# A minibinder against a MOSC domain-containing protein

The target is a MOSC domain-containing protein, and the sequence used here may be just one domain of it.

Target sequence: MAEVVELHIYPAHGEPGHTLSESMVEPDGLAGDRRKKAAVQVVAAQDVRPETRANVVVSMEPGELAASIGSVLRLGAVELDVTGAPSSCPGVYAAVRVPGTVHLGDPVTVAGPVTDGHTST

The binder is a miniprotein of 66 residues with three helices.

Starting design: QQQQHPDNPLYNRLYKRYLIEHLRERGLHKKAKKLERMAAQGHTVEQLSTFVGDALEDADEAEQQQ

In silico complex, binder last:
């Protein structure tokens, strides 16, 4: 079962990030993070490098995470719409679908994409 | 392996080369030249990796359609 294994925010350019045990995920990103076009960046743990600037590190396989583009990624009660991938950095970009607090160890699951024809009932 | 220890001089030299190559592969040639100058001036691996991380993030963000 995949889970959240690290949480990071990057309040300012030129400074190292901050590692957290939990974070409030607001509609426009993690509390205390700098504002970005993509609200959240998620990366697989085995792809992390010292220059990585991702917010959420997950225990998913990199290919599994990449395959979630166009789908909803759940981090406990938080839901993210996975929108794409950076050109030169590992991981995926996401928008916040359902805000909330994310914690280390929260389960990570992929839900079907909204456009897969699922009924609204 | 020597690459597994951040204080290892060989690891640090290879990592600095990787950072420069990554900027060049991304097409950030002015940033790559600046990184080379920072390395020659004795900046630490932490300072270099912070510079590169910021540069790559900015370039990737500029490509986003949000």
């Amino acid at each position: 079962m995949a889970e959240v294994v690290e949480l990071h925010i990057y309040p300012a350019h030129g400074e190292p990030g901050h590692t957290l045990s939990e974070s409030m995920v607001e509609p426009d990103g993690l509390a205390g993070d700098r504002r970005k076009k993509a609200a959240v960046q998620v990366v697989a743990a085995q792809d992390v490098r010292p220059e990585t600037r991702a917010n959420v590190v997950v225990s998913m396989e990199p290919g599994e995470l990449a395959a979630s583009i166009g789908s909803v990624l759940r981090l406990g009660a938080v839901e993210l719409d996975v929108t794409g991938a950076p050109s030169s950095c590992p991981g995926v970009y996401a928008a916040v679908r359902v805000p909330g607090t994310v914690h280390l160890g929260d389960p990570v699951t992929v839900a079907g994409p909204v456009t897969d024809g699922h009924t609204s009932t | 392996q020597q690459q597994q220890h951040p204080d290892n001089p060989l690891y640090n030299r290879l990592y600095k080369r990787y950072l420069i190559e990554h900027l060049r592969e991304r097409g950030l040639h002015k940033k790559a030249k600046k990184l080379e100058r920072m390395a020659a001036q004795g900046h630490t691996v932490e300072q270099l990796s912070t510079f590169v991380g910021d540069a790559l993030e900015d370039a990737d963000e500029a490509e986003q359609q949000q």

The site is mostly loops. These include target His13 to Pro16, the basic target residues Arg34, Lys36 and Lys37, a stretch around target Glu51 and Arg53, and target Pro86 to Cys89. Strands contribute target Gln41 and Tyr93. The starting binder meets this surface with helices 1 and 3.

Every structure and effect on binding here comes from computation, with nothing measured. Each mutant is made from the best design so far and compared with it, and its changes are dropped unless stated otherwise. Residues belong to the binder unless marked as the target's.

## Along helices 1 and 3

Y18D+S49K+E61W: probably a far worse binder. Originally, Tyr18 in helix 1 and Ser49 in helix 3 both touch target Glu51, while Glu61 hydrogen-bonds to the backbone of target Lys37. The mutant cannot be placed reliably. Asp18 might repel target Glu51, but the three changes cannot be separated.

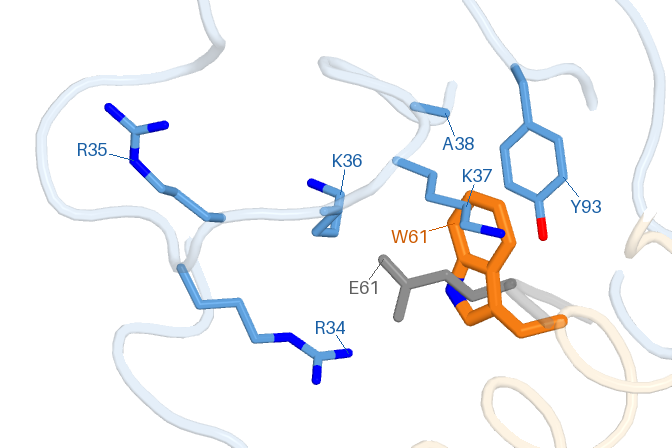
E61W near target Lys36, Lys37 and Tyr93, with the old side chain gray, the new one orange and target residues blue. The close-ups each come from a single predicted structure, whose polar contacts are dashed; the description keeps to bonds found in a majority of the models.

Binding is evaluated for L56H+Q64W, which is predicted to hurt it badly. Both positions lie in helix 3, where Leu56 grazes target Glu51, Ser88 and Cys89, and Gln64 rests against target Lys37 and Tyr93. No dependable complex emerges, so either change could be responsible.

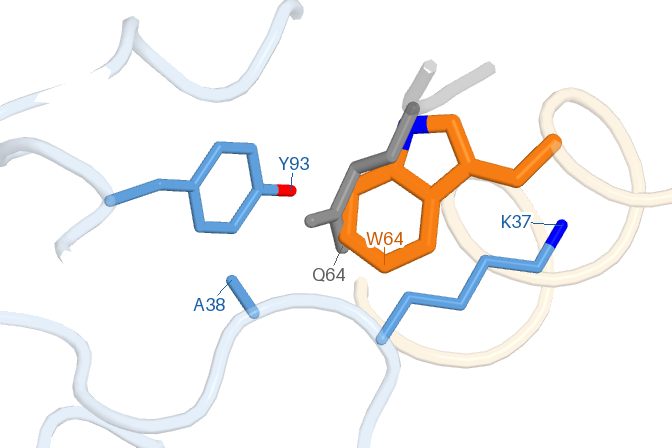
Q64W, laid onto the earlier design's pose, with target Lys37, Ala38 and Tyr93.

For binding to the target, A62D+Q66W is expected to be harmful. Position 62 in helix 3 only brushes target Lys37 before and after, and position 66 in the tail has no lasting contact either way. The contacts do not explain the loss.

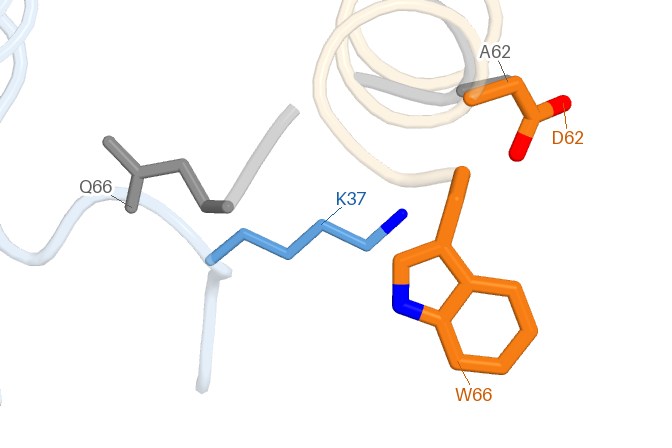
A62D+Q66W near target Lys37, with the old binder laid onto the new pose.

The model says R26Y+S49W weakens the interface. In helix 1, Tyr26 still touches target Ser88 but lacks the hydrogen bond that Arg26 makes to it. Trp49 keeps target Glu51 and also reaches target Pro50. The missing bond or the added bulk may outweigh the extra packing.

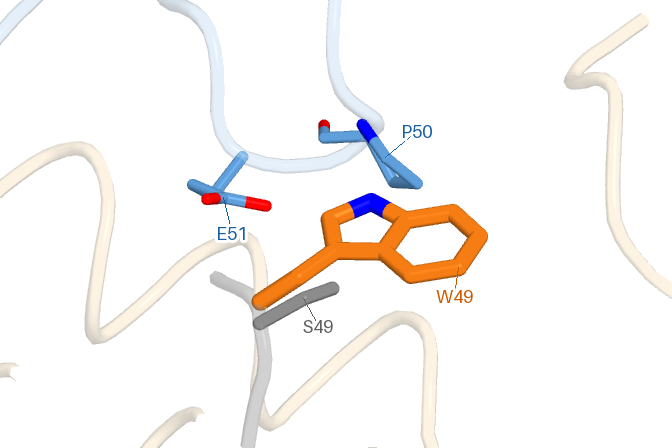
S49W beside target Pro50 and Glu51.

## Around target Ser88 and His13

H22K: probably a better binder. His22 in helix 1 hydrogen-bonds to the backbone of target Ser88, whereas Lys22 lies against target Glu51. A positive charge plausibly suits that acidic neighbor, although no salt bridge appears. Thr50 also picks up contact with target Glu15. This mutant becomes the best design so far.

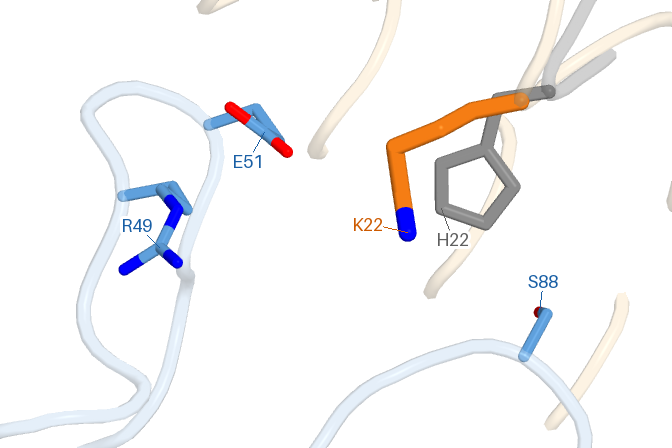
H22K with target Arg49, Glu51 and Ser88.

Evaluated for binding, D60P is predicted to do severe damage. Asp60 in helix 3 nestles against target Pro86, Ser87 and Ser88, hydrogen-bonding to the side chain of target Ser88 and the backbone of target Ser88 and Cys89. The mutant has no trustworthy placement. Proline's side chain cannot make those bonds and may also distort the helix.

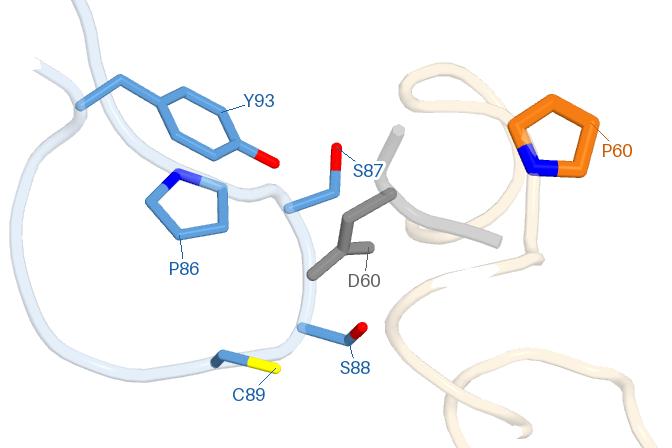
D60P, laid onto the earlier design's pose, with target Pro86 to Cys89.

For binding, P6Q+D7H+D58H is computed to be beneficial. Loop positions 6 and 7 make no stable contact before or after, and His58 in helix 3 gives up the hydrogen bond from Asp58 to target His13. Elsewhere, Glu57 gains a salt bridge to target Arg53 and Tyr18 meets target Arg49, while Ser49 and Thr50 lose bonds to target Arg53 and Val52 leaves target Glu51. This rearrangement may explain the gain, but no single change can be credited. All three are carried forward.

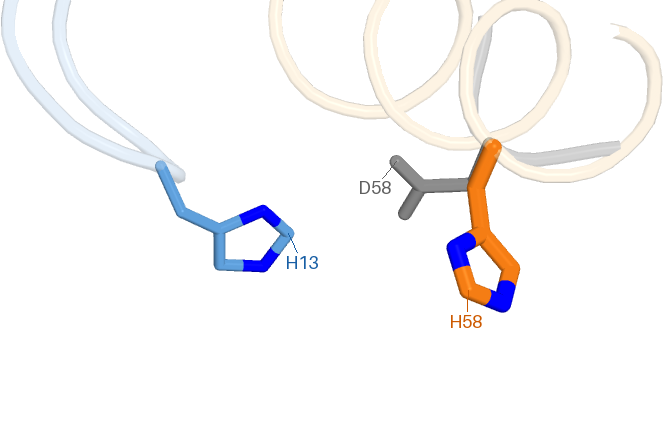
D58H beside target His13.

The model says D60L greatly weakens the interface, leaving no credible bound arrangement. Leucine is comfortable in a helix and similar to aspartate in shape, but its side chain cannot hydrogen-bond to target Ser88 or Cys89. This suggests that the polar contacts of Asp60 matter in their own right.

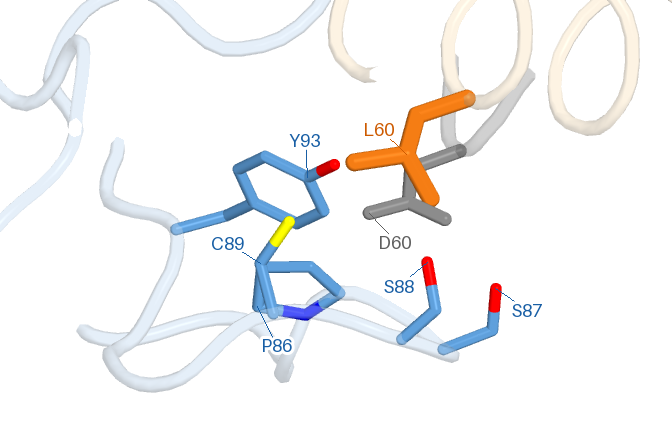
D60L with target Pro86 to Cys89 and Tyr93.

## The middle of helix 3

G53Q+E57A: probably a much poorer binder. Gly53 lies just within reach of target Glu51 and Arg53, and Glu57 pairs with that same arginine. The mutant's position is uncertain. Glutamine may crowd a close approach, and alanine cannot form the salt bridge.

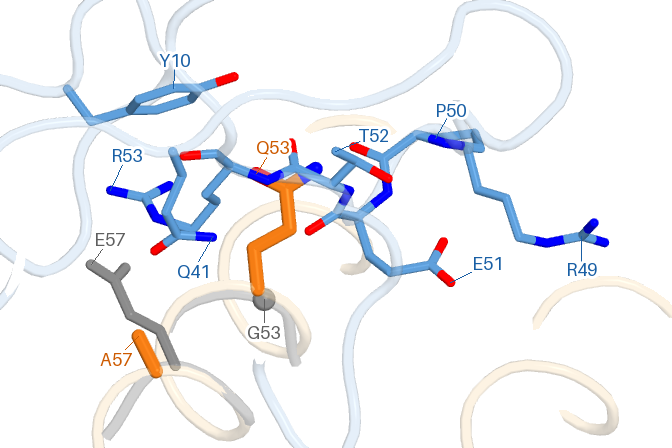
G53Q+E57A, laid onto the earlier design's pose, with target Gln41, Glu51 and Arg53.

Binding is evaluated for G53Y+L56F+D60E, and the prediction is a steep loss. All three residues grow: position 53 near target Glu51 and Arg53, and positions 56 and 60 against target Ser88. Crowding is a reasonable guess, with no reliable structure to confirm it.

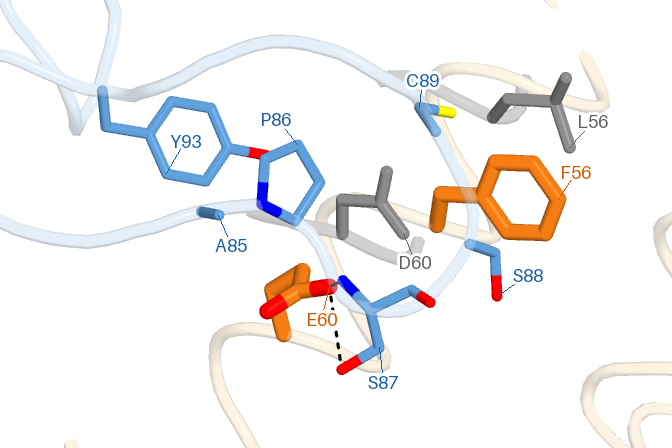
L56F+D60E with target Ala85 to Cys89.

For binding to the target, G53Y alone is expected to be very harmful. The binder again finds no convincing seat, so this change is enough to account for a loss like the previous one. Glycine has no side chain, which probably lets helix 3 pass close to target Glu51 and Arg53.

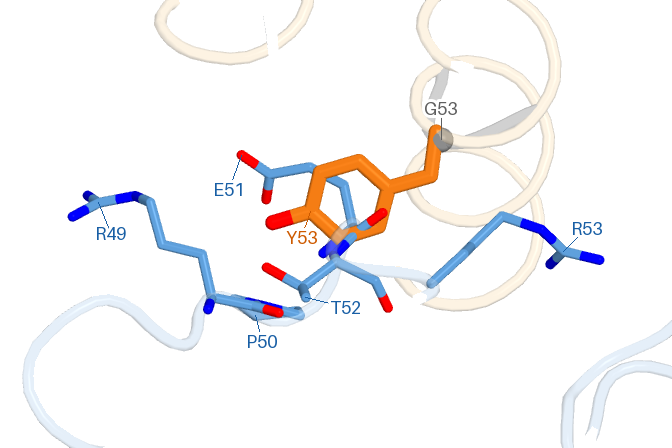
G53Y, laid onto the earlier design's pose, with target Arg49 to Arg53.

According to the model, S49M+E57D+D60E weakens the interface drastically. Beforehand, Ser49 touches target Pro50 and Glu51, Glu57 pairs with target Arg53, and Asp60 holds the loop around target Ser88. The new contacts cannot be assigned with confidence. Both acids keep their charge, so their altered reach or the bulk of methionine may be the cause.

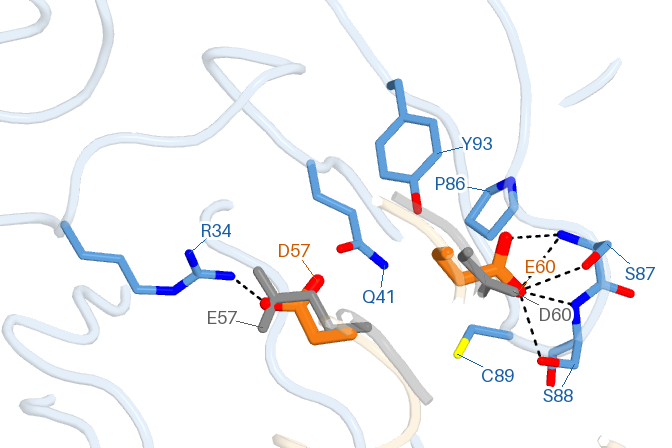
E57D+D60E with target Arg34, Gln41 and Pro86 to Cys89.

## From target Gly14 across to target Lys37

T50Y+Q64A: probably a far worse binder. Thr50 touches target Gly14 and Glu15, whereas Tyr50 touches target Gly14 and Pro16. Ala64 makes a backbone hydrogen bond to target Lys37 but loses glutamine's packing against target Lys37 and Tyr93. Despite some gains around target Ser87 and Cys89, Tyr18 stops packing against target Arg49 and Glu51, and Asp54 loses its bond to target Gly14. The binder may have shifted as a whole.

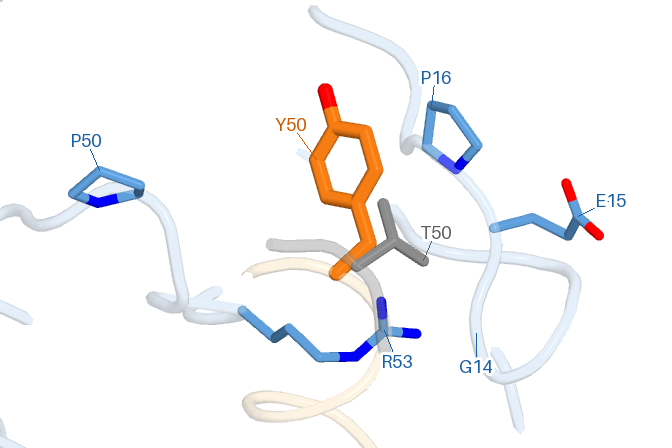
T50Y with target Gly14, Glu15 and Pro16.

Binding is evaluated for Q64W alone, which is predicted neither to help nor to hurt much. Tryptophan keeps contact with target Tyr93 and exchanges target Lys37 for target Thr83 and Gly84, apparently an even trade. This points to L56H as the likelier problem in L56H+Q64W, though the surrounding design has since changed. Gln64 stays.

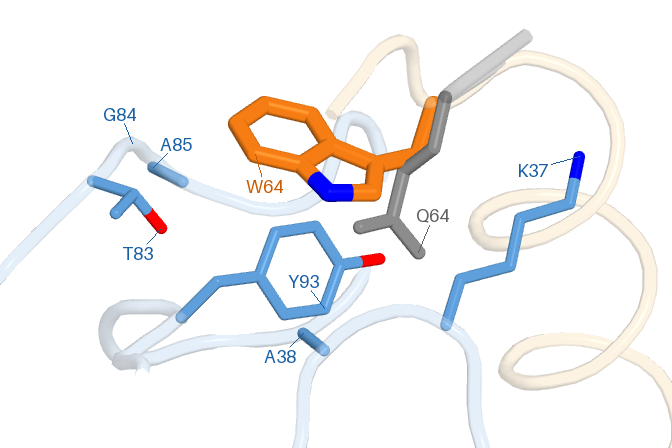
Q64W with target Lys37, Thr83, Gly84 and Tyr93.

For binding, D54Y+E57W is modelled as harmful. Asp54 touches target His13 and bonds to the backbone of target Gly14. Tyr54 spreads further over that loop and bonds instead to the backbone of target Ala12 and Glu15. Trp57 replaces the salt bridge with packing against target Tyr10, Arg34, Lys36 and Arg53, plus a hydrogen bond to target Gln41. Broader contact may not repay the loss of two negative charges beside a basic patch.

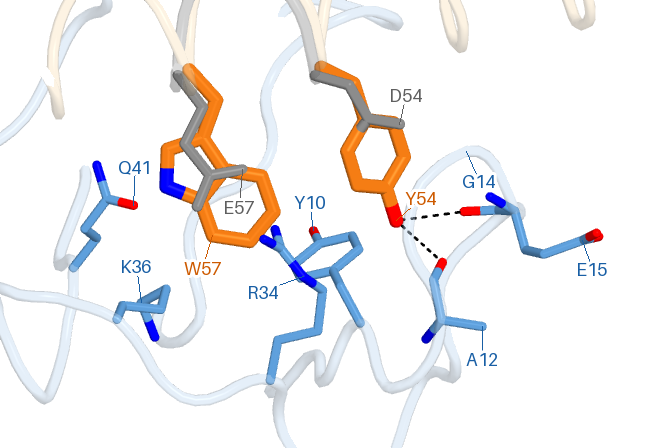
D54Y+E57W with target Tyr10, Ala12, Glu15, Arg34 and Gln41.

The model says R26S+E57Y weakens the interface sharply and yields no well-defined complex. Serine is probably too short to replace the bond from Arg26 to target Ser88, and tyrosine lacks the charge that pairs Glu57 with target Arg53. Either loss could matter.

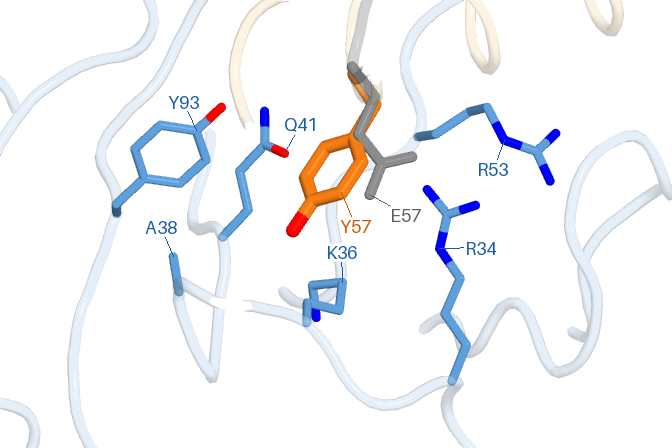
E57Y with target Arg34, Lys36, Gln41 and Arg53.

E46I+T50H+D60V: probably a much weaker binder. Glu46, early in helix 3, only skims target Pro16, while Thr50 lies on target Gly14 and Glu15. The mutant cannot be positioned with any certainty. Given the earlier single changes at position 60, losing the hydrogen bonds of Asp60 is the leading suspect.

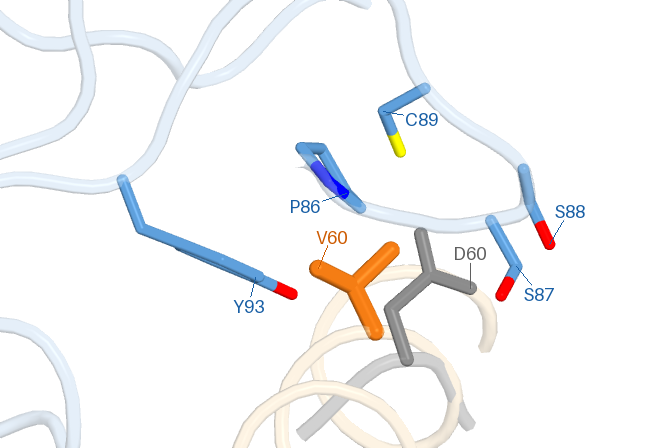
D60V, laid onto the earlier design's pose, with target Pro86 to Cys89.

Binding is evaluated for L35I+T50V, which is predicted to help. Position 35 in helix 2 has no persistent contact before or after. Valine swaps threonine's hydroxyl for a methyl, keeps target Gly14 and Glu15, and adds target Pro16. Meanwhile, Tyr18 loses its packing with target Glu51, and Glu57 its salt bridge to target Arg53. A compact nonpolar fit at position 50 is the likelier source of the gain, though it is not tested alone. Both changes join the best design so far.

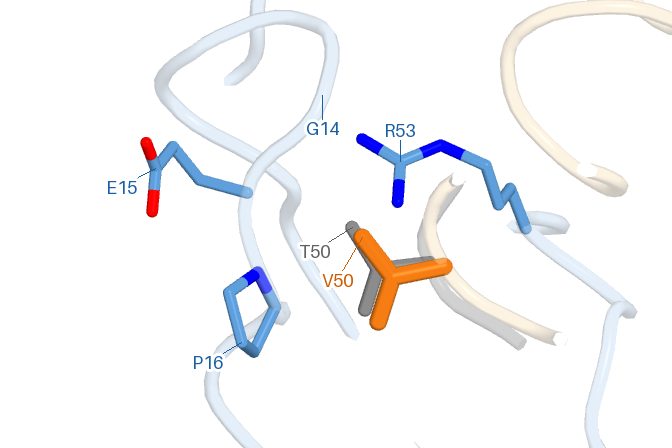
T50V with target Gly14, Glu15, Pro16 and Arg53.

For binding to the target, E61Y is expected to be very harmful. Glu61 lies against target Lys36 and Lys37 and hydrogen-bonds to the latter's backbone. Tyr61 still touches both and adds target Ala38 and Tyr93, but it loses the bond and the negative charge. These seem to matter more beside lysines than extra surface does.

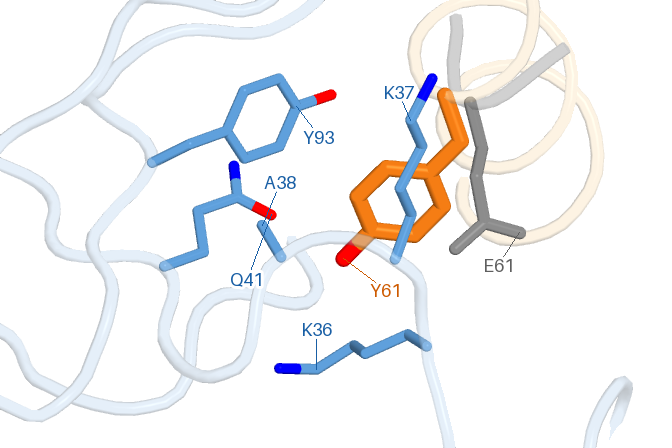
E61Y with target Lys36, Lys37, Ala38 and Tyr93.

## The whole interface

The best design overall carries P6Q+D7H+H22K+L35I+T50V+D58H. It is predicted to bind far better than the starting design, and its interface is modelled with confidence.

Final design: QQQQHQHNPLYNRLYKRYLIEKLRERGLHKKAKKIERMAAQGHTVEQLSVFVGDALEHADEAEQQQ

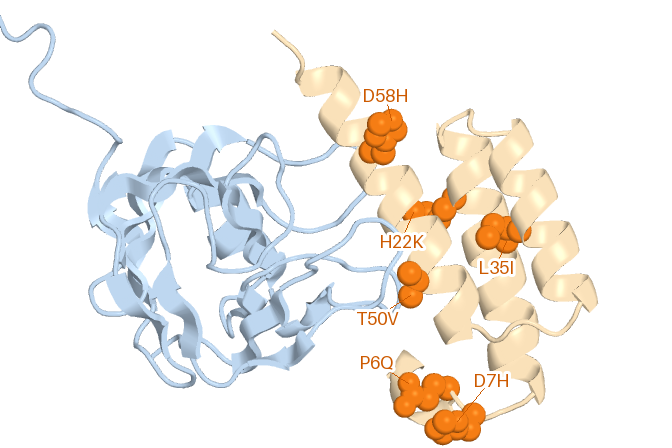
The final complex, with the target pale blue, the binder pale orange and the side chains that differ from the start as orange spheres.

The predictions favor a binder that lays helix 3 close against the site and offers acidic side chains to its loops. The clearest evidence comes from single changes, which support Asp60 for hydrogen bonds around target Ser88, Glu61 beside target Lys36 and Lys37, and tiny Gly53 near target Glu51 and Arg53. In helix 1, they favor lysine over histidine at position 22.

Combined changes give weaker support to Asp54 at target His13 and Gly14, Glu57 near the target's arginines (it pairs with target Arg34 in the final design), Arg26 bonded to target Ser88, and compact, nonpolar Val50 against target Pro16. Position 64 accepts either glutamine or tryptophan against target Tyr93.

The predictions argue against replacing Asp60, adding bulk at position 53, or exchanging the acids at 54, 57 and 61 for large aromatics, even when the new ring touches more of the target.